# Fitting antibody loops to a CGNR zinc finger protein

A methionine sits partway along a helix of our target, a CGNR zinc finger domain-containing protein from Leucobacter. Its flexible, oily side chain has charged company, with a glutamate one turn before it and an arginine one turn after.

Target sequence: MTQSYATDDRPLGLRFVVEAINDVETETSWRGLCERRGDAALGERAFDEGRFAEAKAMLRRVFAEPELASAAPIINETLTAHQVTQQLTQLADGRWALRPIPQGPHDDAAATLLALGSFGLARWASDQGRAAWGICVAPGCERVFVDEGRKEPQRFCGTTCATRVRVAAHRRKQQSR

The binder is an antibody Fv with a heavy chain (HC) and a light chain (LC).

Starting design: VH: QVQLVQSGAEVKKPGSSVKVSCKASGGSILVGGVSWVRQAPGQGLEWMGWIFQLLAAANYAQKFQGRVIITADESSNTAYMELNSLKSEDTAVYYCAKRPLKTTESGSGTFYDYLDIWGQGTMVTVSS VL: DIVLTQTPLSLPVSLGDQASISCRSSQSLQRPNFGASLHWYLQKPGQSPKLLIYKASERESGVPDRFSGSGSGTDFTLKISRVEAEDLGVYFCSQDGFFRPATFGAGTKLELK

The two are predicted to dock like this:
């Protein structure tokens, strides 16, 4: 059983974006993600590994910004280049939610990720009043995450990495005795 | 591995314009954006601007606003820098350069902030 | 605007000497999870600049281990443990913001005495 900290579960929100950045390497995995998150049509968009890797890399640089004043200009430029509209949509469980629809002159998978990523980050920052995201600090893990920490900033993408670092630190302290 | 080949040297009169080309091979001109940097004789490096297709925009250093136009053409895999209203102090070598997209330890790509691929440079001489 | 100040501007050496070049930034170049956004280039006469060190201390592929970079925050140093003839030229430090304009130091000319 793998546990991760809470994330934005809105339709095509930051949960989708974080999974795309962390886990999508191929067209097959892109299509699979889009199907799991309820929009197979996005999975049919053209997928180029190089362009998608570039889009992921750009968003990772935003996830690495701890200050909203530094992140906002980058997010705003991306929003201008890769726009979305909103539709009020009924979900499979009967609830109603806003669904962002990527719209722009380029609608391949990379452009889709940039549109949803910049919009999701902008909306999340507005909700939280800060750049509430990060990159895992565990050695060997560079996964992005959404930070919902109540008392302290989140440092890890999930409990597995947090535990691994705590155990390693405990072992070093035991050895130094 | 990406290589950048620029157009040849040019001699121009004050008040005219120059357009330098930068053709990529071994990779796409569009990936990672294209920066333009110039160097006057005996002087240091001066960033002029860039084009980054994922943002569908070019950005220019304030000094060159209104005089420089940076574009890219995907079909010819070529970026261009046009500098208008030339003055004698625009005499310089003009370089195009690109940033790397490198794989992280986790296998994800990331952009680094440095320019690792440079064209050979294009001498532009502005004289009467 | 970030200003990079290199010292010295000229560094006369004999082959085999150790060389040290300083770069000071007007503001911190540290970024969480990315290290320092400070890079070193060498420009040999008649050539375009070549990357030597990125992120303050990482050698680019093919760069000899006699080159080392260090520093953090606002103060950075490039060292050459034993200068060879192929190392002569002008060294530039550079910072490049997140998808923003690069700025360069004025350069340090490494030349024979």

Numbering is sequential along each chain, and residues without an HC or LC label belong to the target. Each variant is built on and compared with the reference, the best design so far. All structures and outcomes here come from computation, and none has been measured.

## 1. HC G32→Y / HC G107→H

With glycines in CDR-H1 and CDR-H3 replaced by tyrosine and histidine, the variant scores below the starting design. Neither design can be placed reliably on the target, so contacts offer no explanation.

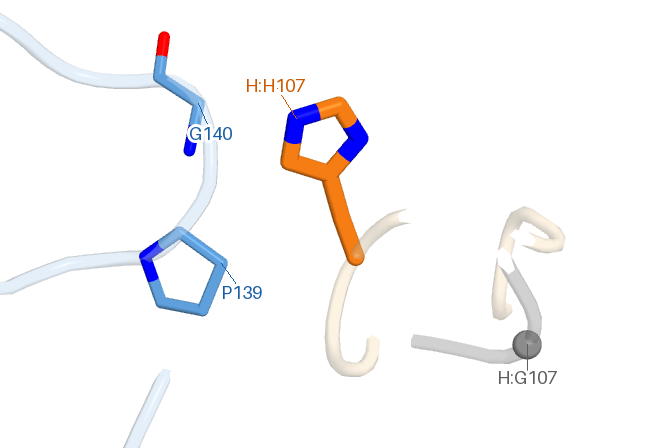
HC G107→H near P139 and G140, with the old binder overlaid on the new pose, the old residue in gray, the new in orange and target residues in blue. These views use one predicted model apiece and draw its polar contacts as dashes; only those that persist from model to model count as bonds in the text.

## 2. HC T104→A

Trimming this CDR-H3 threonine to alanine leaves the prediction about level. The alanine finds no consistent partner on the target, and the starting design remains the reference.

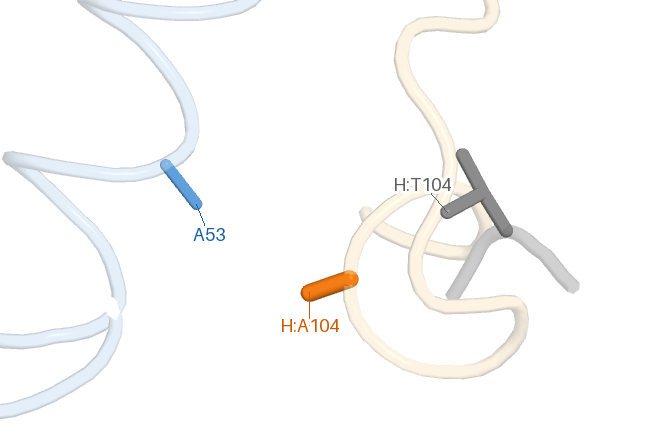
HC T104→A near target A53, with the old binder overlaid on the new pose.

## 3. HC S106→R / HC F111→Y

With arginine and tyrosine in CDR-H3, the design is predicted to bind more tightly and becomes the reference. Where placement was uncertain before, HC Y111 now rests against A57, whose small side chain plausibly leaves room for a ring against the helix. HC R106 has no settled contact. That hints at the tyrosine, but the two changes are not tested separately.

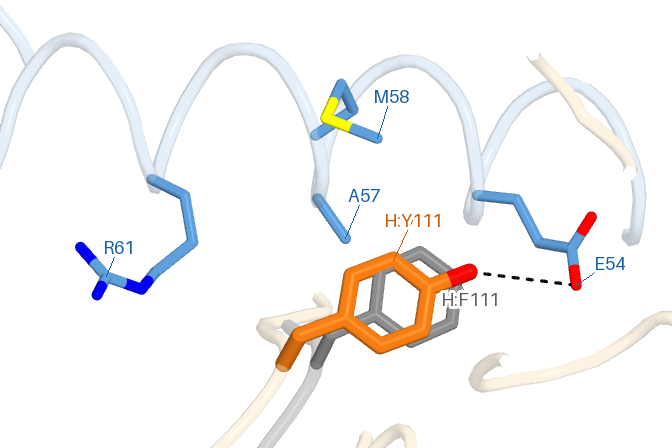
HC F111→Y beside target E54, A57, M58 and R61.

## 4. HC G109→P

Proline in place of this CDR-H3 glycine gives a better predicted binder and is carried forward. The glycine only grazes A57 and R60, whereas the proline ring sits against A53 and K56. Proline also restricts the backbone, so it may both add contact surface and hold the loop in a useful shape.

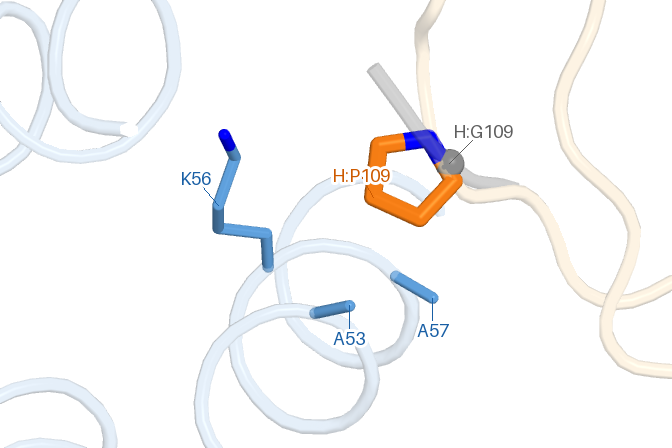
HC G109→P with target A53, K56 and A57.

## 5. LC F34→E

Swapping this CDR-L1 phenylalanine for glutamate makes little difference to the calculation. The ring lies against R61 and A64, while the glutamate forms a salt bridge with R61. The charge pair may roughly repay the lost packing. The reference keeps phenylalanine.

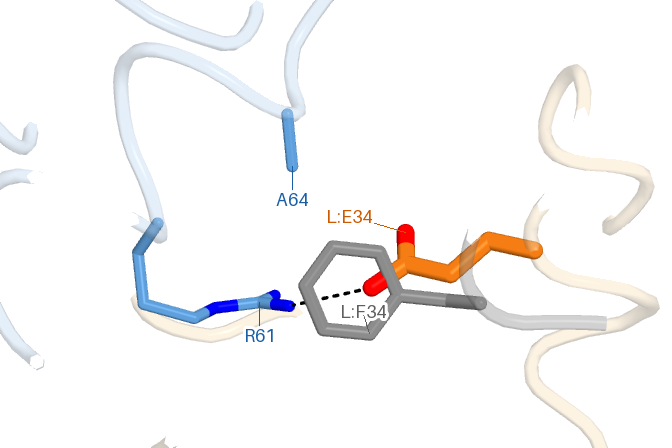
LC F34→E next to target R61 and A64.

## 6. HC R106→G / HC P109→G

Putting glycine at both CDR-H3 positions is disfavored by the calculation. In the current reference, HC R106 lies against G140 and E142 and hydrogen-bonds to the G140 backbone. Glycine loses these contacts, and the hydrogen bond from HC S108 to E142 goes too. So does the proline's packing against A53 and K56. Variant 4 suggests that removing proline accounts for some of the cost, but the arginine's share is unknown.

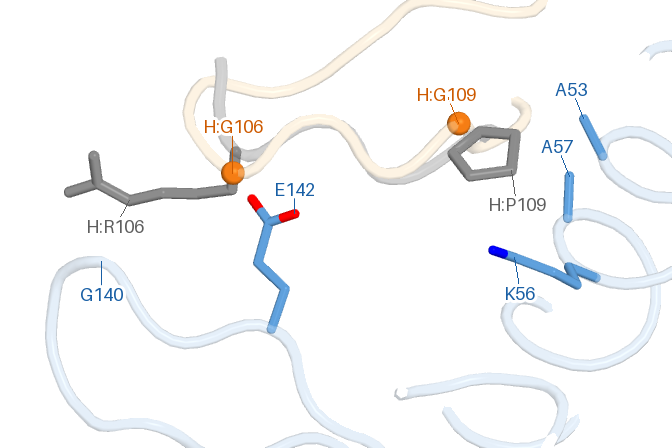
HC R106→G / HC P109→G with target A53, K56, A57, G140 and E142.

## 7. HC G32→K

Lysine at this CDR-H1 position scores about the same as glycine and is not kept. The glycine brushes E54, while the lysine brings its positive charge near R51. Any repulsion seems to cost little, perhaps because a flexible lysine can move aside.

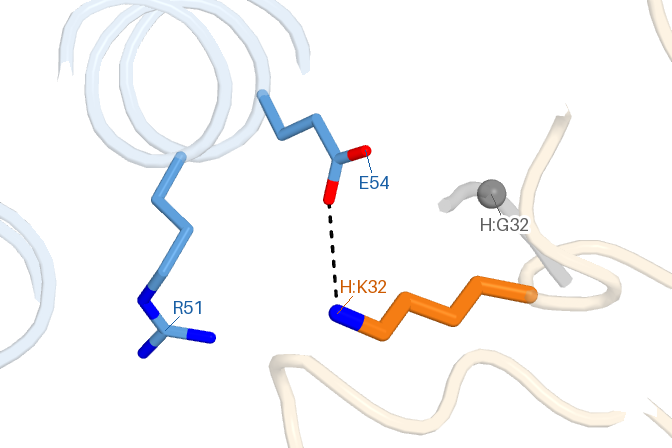
HC G32→K near target R51 and E54.

## 8. HC V31→K

Replacing the neighboring valine with lysine also leaves predicted binding essentially unchanged. Both residues only skim E54, and no salt bridge appears. Having an opposite charge nearby does not guarantee a useful pair, and valine stays.

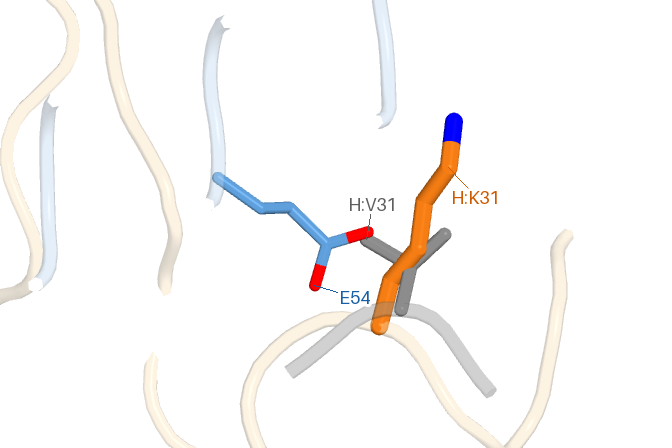
HC V31→K alongside target E54.

## 9. HC L30→F / LC F98→L

Phenylalanine in CDR-H1 together with leucine in CDR-L3 roughly ties with the reference, so neither is adopted. HC position 30 remains at the fringe of E54. LC L98 meets M58 and R61 just as the phenylalanine does, and HC S108 gains contact with E142. Unless the changes offset each other, LC position 98 may not need an aromatic ring.

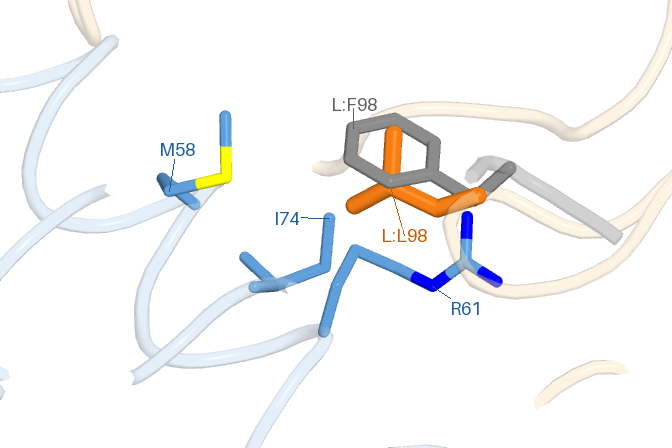
LC F98→L among target M58, R61 and I74.

## 10. HC L101→I / HC Y111→P

With isoleucine and proline in CDR-H3, the variant is expected to be a weaker binder. HC I101 keeps the leucine's contact with E54 and adds A57. However, the reference's HC Y111 spans A57, M58 and R61, and proline reaches only A57. Losing that broad ring is a likely cause, though the pairing leaves room for doubt.

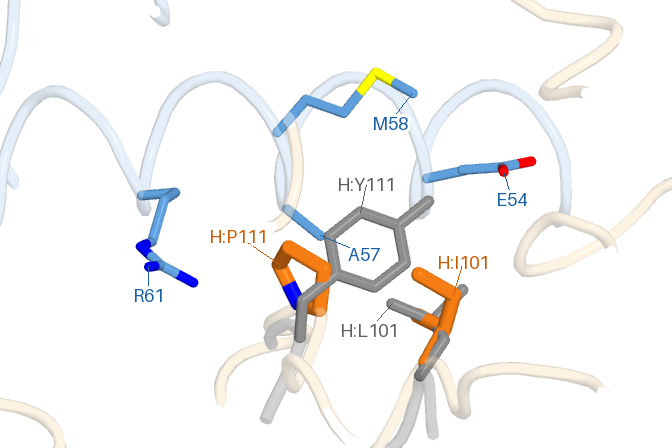
HC L101→I / HC Y111→P with target E54, A57, M58 and R61.

## 11. HC T104→I

Changing this threonine to isoleucine yields a poorer predicted binder. Both touch E142, but only threonine has a hydroxyl to hydrogen-bond with it. E142 also loses its contact with HC R106 and its hydrogen bond from HC S108, suggesting that the threonine supports a small polar network. Alanine's neutral result in variant 2 comes from a design with no reliable placement, where that network may not have formed.

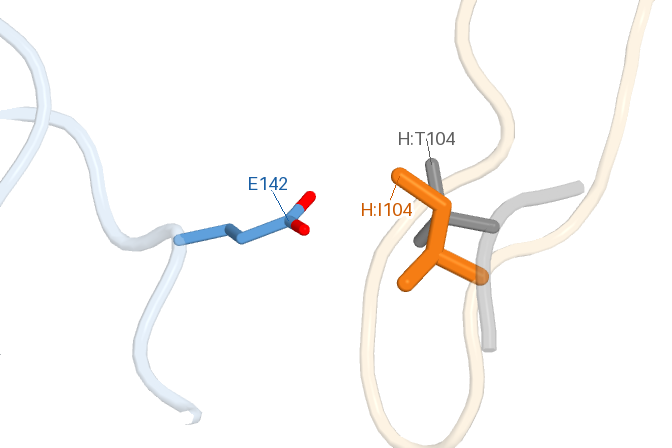
HC T104→I beside target E142.

## 12. HC Y111→R

With arginine replacing this tyrosine, the design is predicted to bind far more weakly. The ring's contacts with A57, M58 and R61 give way to a complex that can no longer be modelled with confidence. A positive side chain is plausibly a poor match for a partly oily surface beside R61.

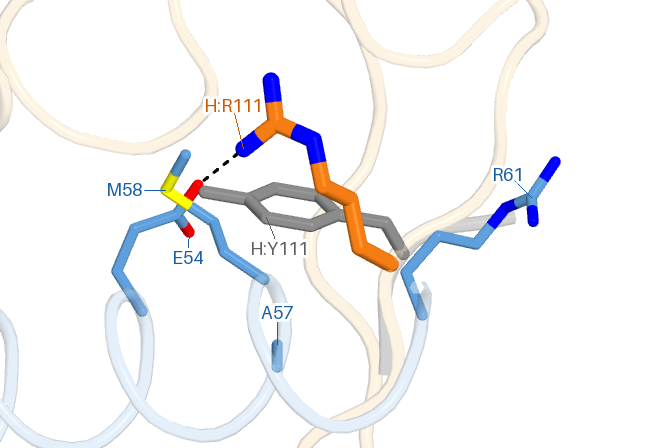
HC Y111→R with target E54, A57, M58 and R61.

## 13. LC F98→W

Enlarging this CDR-L3 phenylalanine to tryptophan scores below the reference. Both rings lie against M58 and R61, so the contacts do not explain the drop. Since leucine appears tolerated, the site may have a size limit.

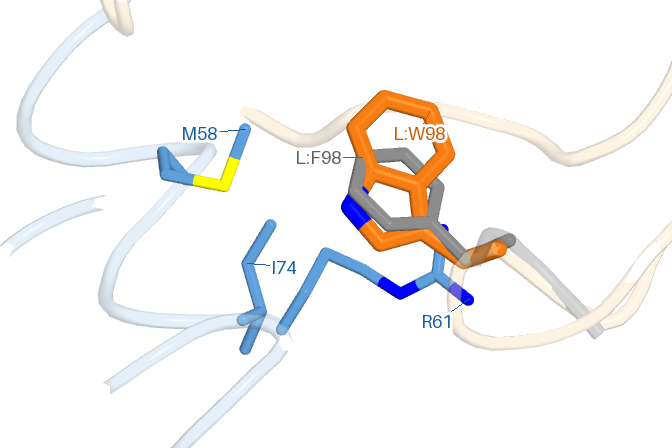
LC F98→W near target M58, R61 and I74.

## 14. HC L55→T / LC F99→Y

The calculation disfavors threonine in CDR-H2 combined with tyrosine in CDR-L3. HC L55 touches M58 and T78, whereas the shorter threonine meets A81. LC Y99 keeps the phenylalanine's contact with I74 and adds M58 and E77, while HC Y111 picks up E54. Taking leucine away from M58 may outweigh these gains, but either change could be responsible. Variant 4 remains the reference.

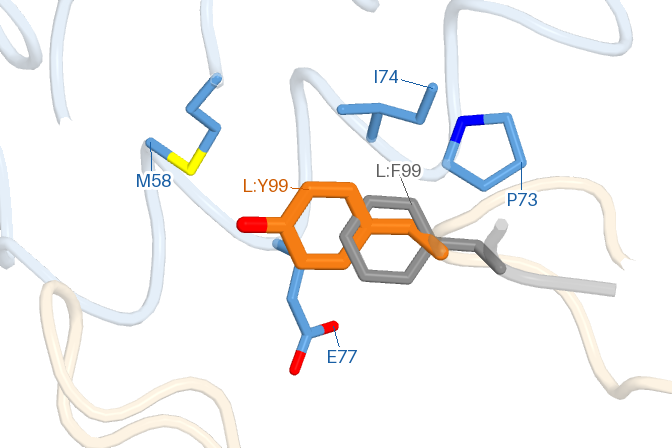
LC F99→Y with target M58, P73, I74 and E77.

## 15. HC A57→L

Extending this CDR-H2 alanine to leucine gives a far better predicted binder, the new reference. Alanine hardly reaches E77, but leucine settles against M58, E77 and T78, bridging two helical stretches. Its neighbors gain as well: the HC L54 backbone hydrogen-bonds to R51, and HC L55 adds contacts with E54 and A55. The larger nonpolar side chain probably fills a gap and helps seat the whole loop.

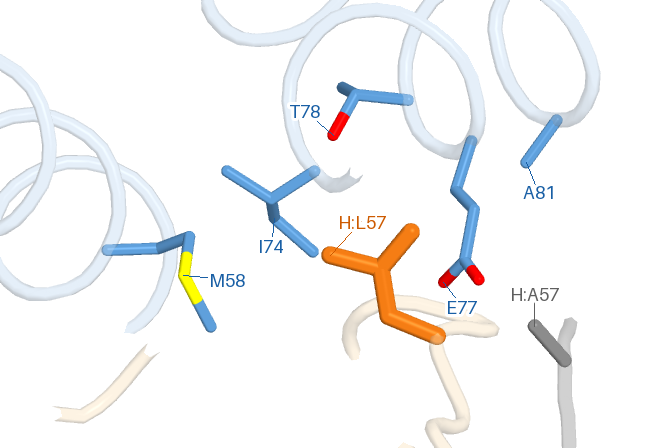
HC A57→L among target M58, I74, E77, T78 and A81.

## 16. HC F52→Y / LC R100→Q

With tyrosine in CDR-H2 and glutamine in CDR-L3, the variant is expected to be a stronger binder, and both changes are kept. HC Y52 preserves the ring contact with M58. LC Q100 hydrogen-bonds to S70, which the arginine only grazes, so a shorter, neutral amide may suit that serine better. HC L54 gains packing against R51 and HC L57 against I74, although HC D113 loses its salt bridge to R61. Neither change can be credited alone.

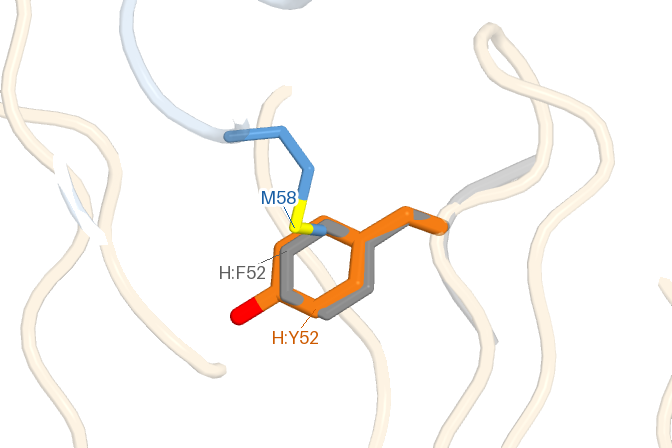
HC F52→Y next to target M58.

## What this target wants from a binder

Variant 16 is the best design overall and is predicted to bind far more tightly than the start, with a confidently modelled interface. It carries HC F52→Y / HC A57→L / HC S106→R / HC G109→P / HC F111→Y / LC R100→Q.

Final design: VH: QVQLVQSGAEVKKPGSSVKVSCKASGGSILVGGVSWVRQAPGQGLEWMGWIYQLLALANYAQKFQGRVIITADESSNTAYMELNSLKSEDTAVYYCAKRPLKTTERGSPTYYDYLDIWGQGTMVTVSS VL: DIVLTQTPLSLPVSLGDQASISCRSSQSLQRPNFGASLHWYLQKPGQSPKLLIYKASERESGVPDRFSGSGSGTDFTLKISRVEAEDLGVYFCSQDGFFQPATFGAGTKLELK

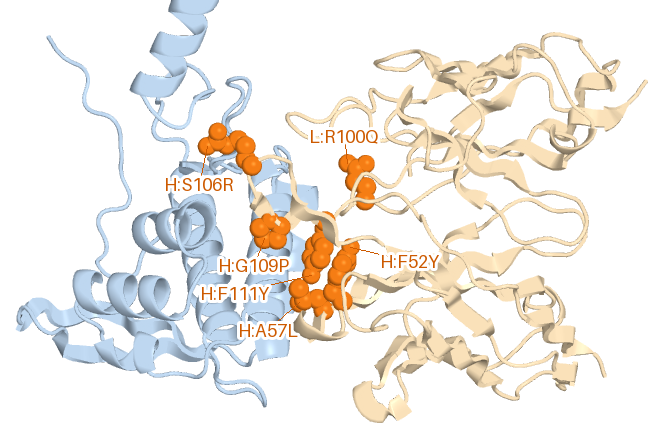
The whole final complex, with the target in pale blue, the binder in pale orange and side chains that differ from the start as orange spheres.

The predictions favor surrounding M58 with leucines and aromatic rings: HC Y52, HC L55, HC L57, HC Y111, LC F98 and LC F99. The clearest evidence is for leucine at HC 57 and tyrosine at HC 111, which in the final model also hydrogen-bonds to E54. Proline is favored at HC 109, against A53 and K56.

Around that core, the favored design makes polar contacts. The hydroxyl-bearing HC T104 and HC S108 engage E142, HC R106 reaches the G140 backbone, and LC Q100 meets S70. The salt bridge from LC R31 to E65 and the hydrogen bond from LC N33 to the C136 backbone are present but untested.

The calculations argue against arginine at HC 111, isoleucine at HC 104, tryptophan at LC 98 and a return to glycine at HC 109. Proline at HC 111 and threonine at HC 55 are suspect, though each appears only in a pair. Adding lysine at the CDR-H1 fringe, or trading the LC F34 ring for a salt bridge, brings no predicted gain.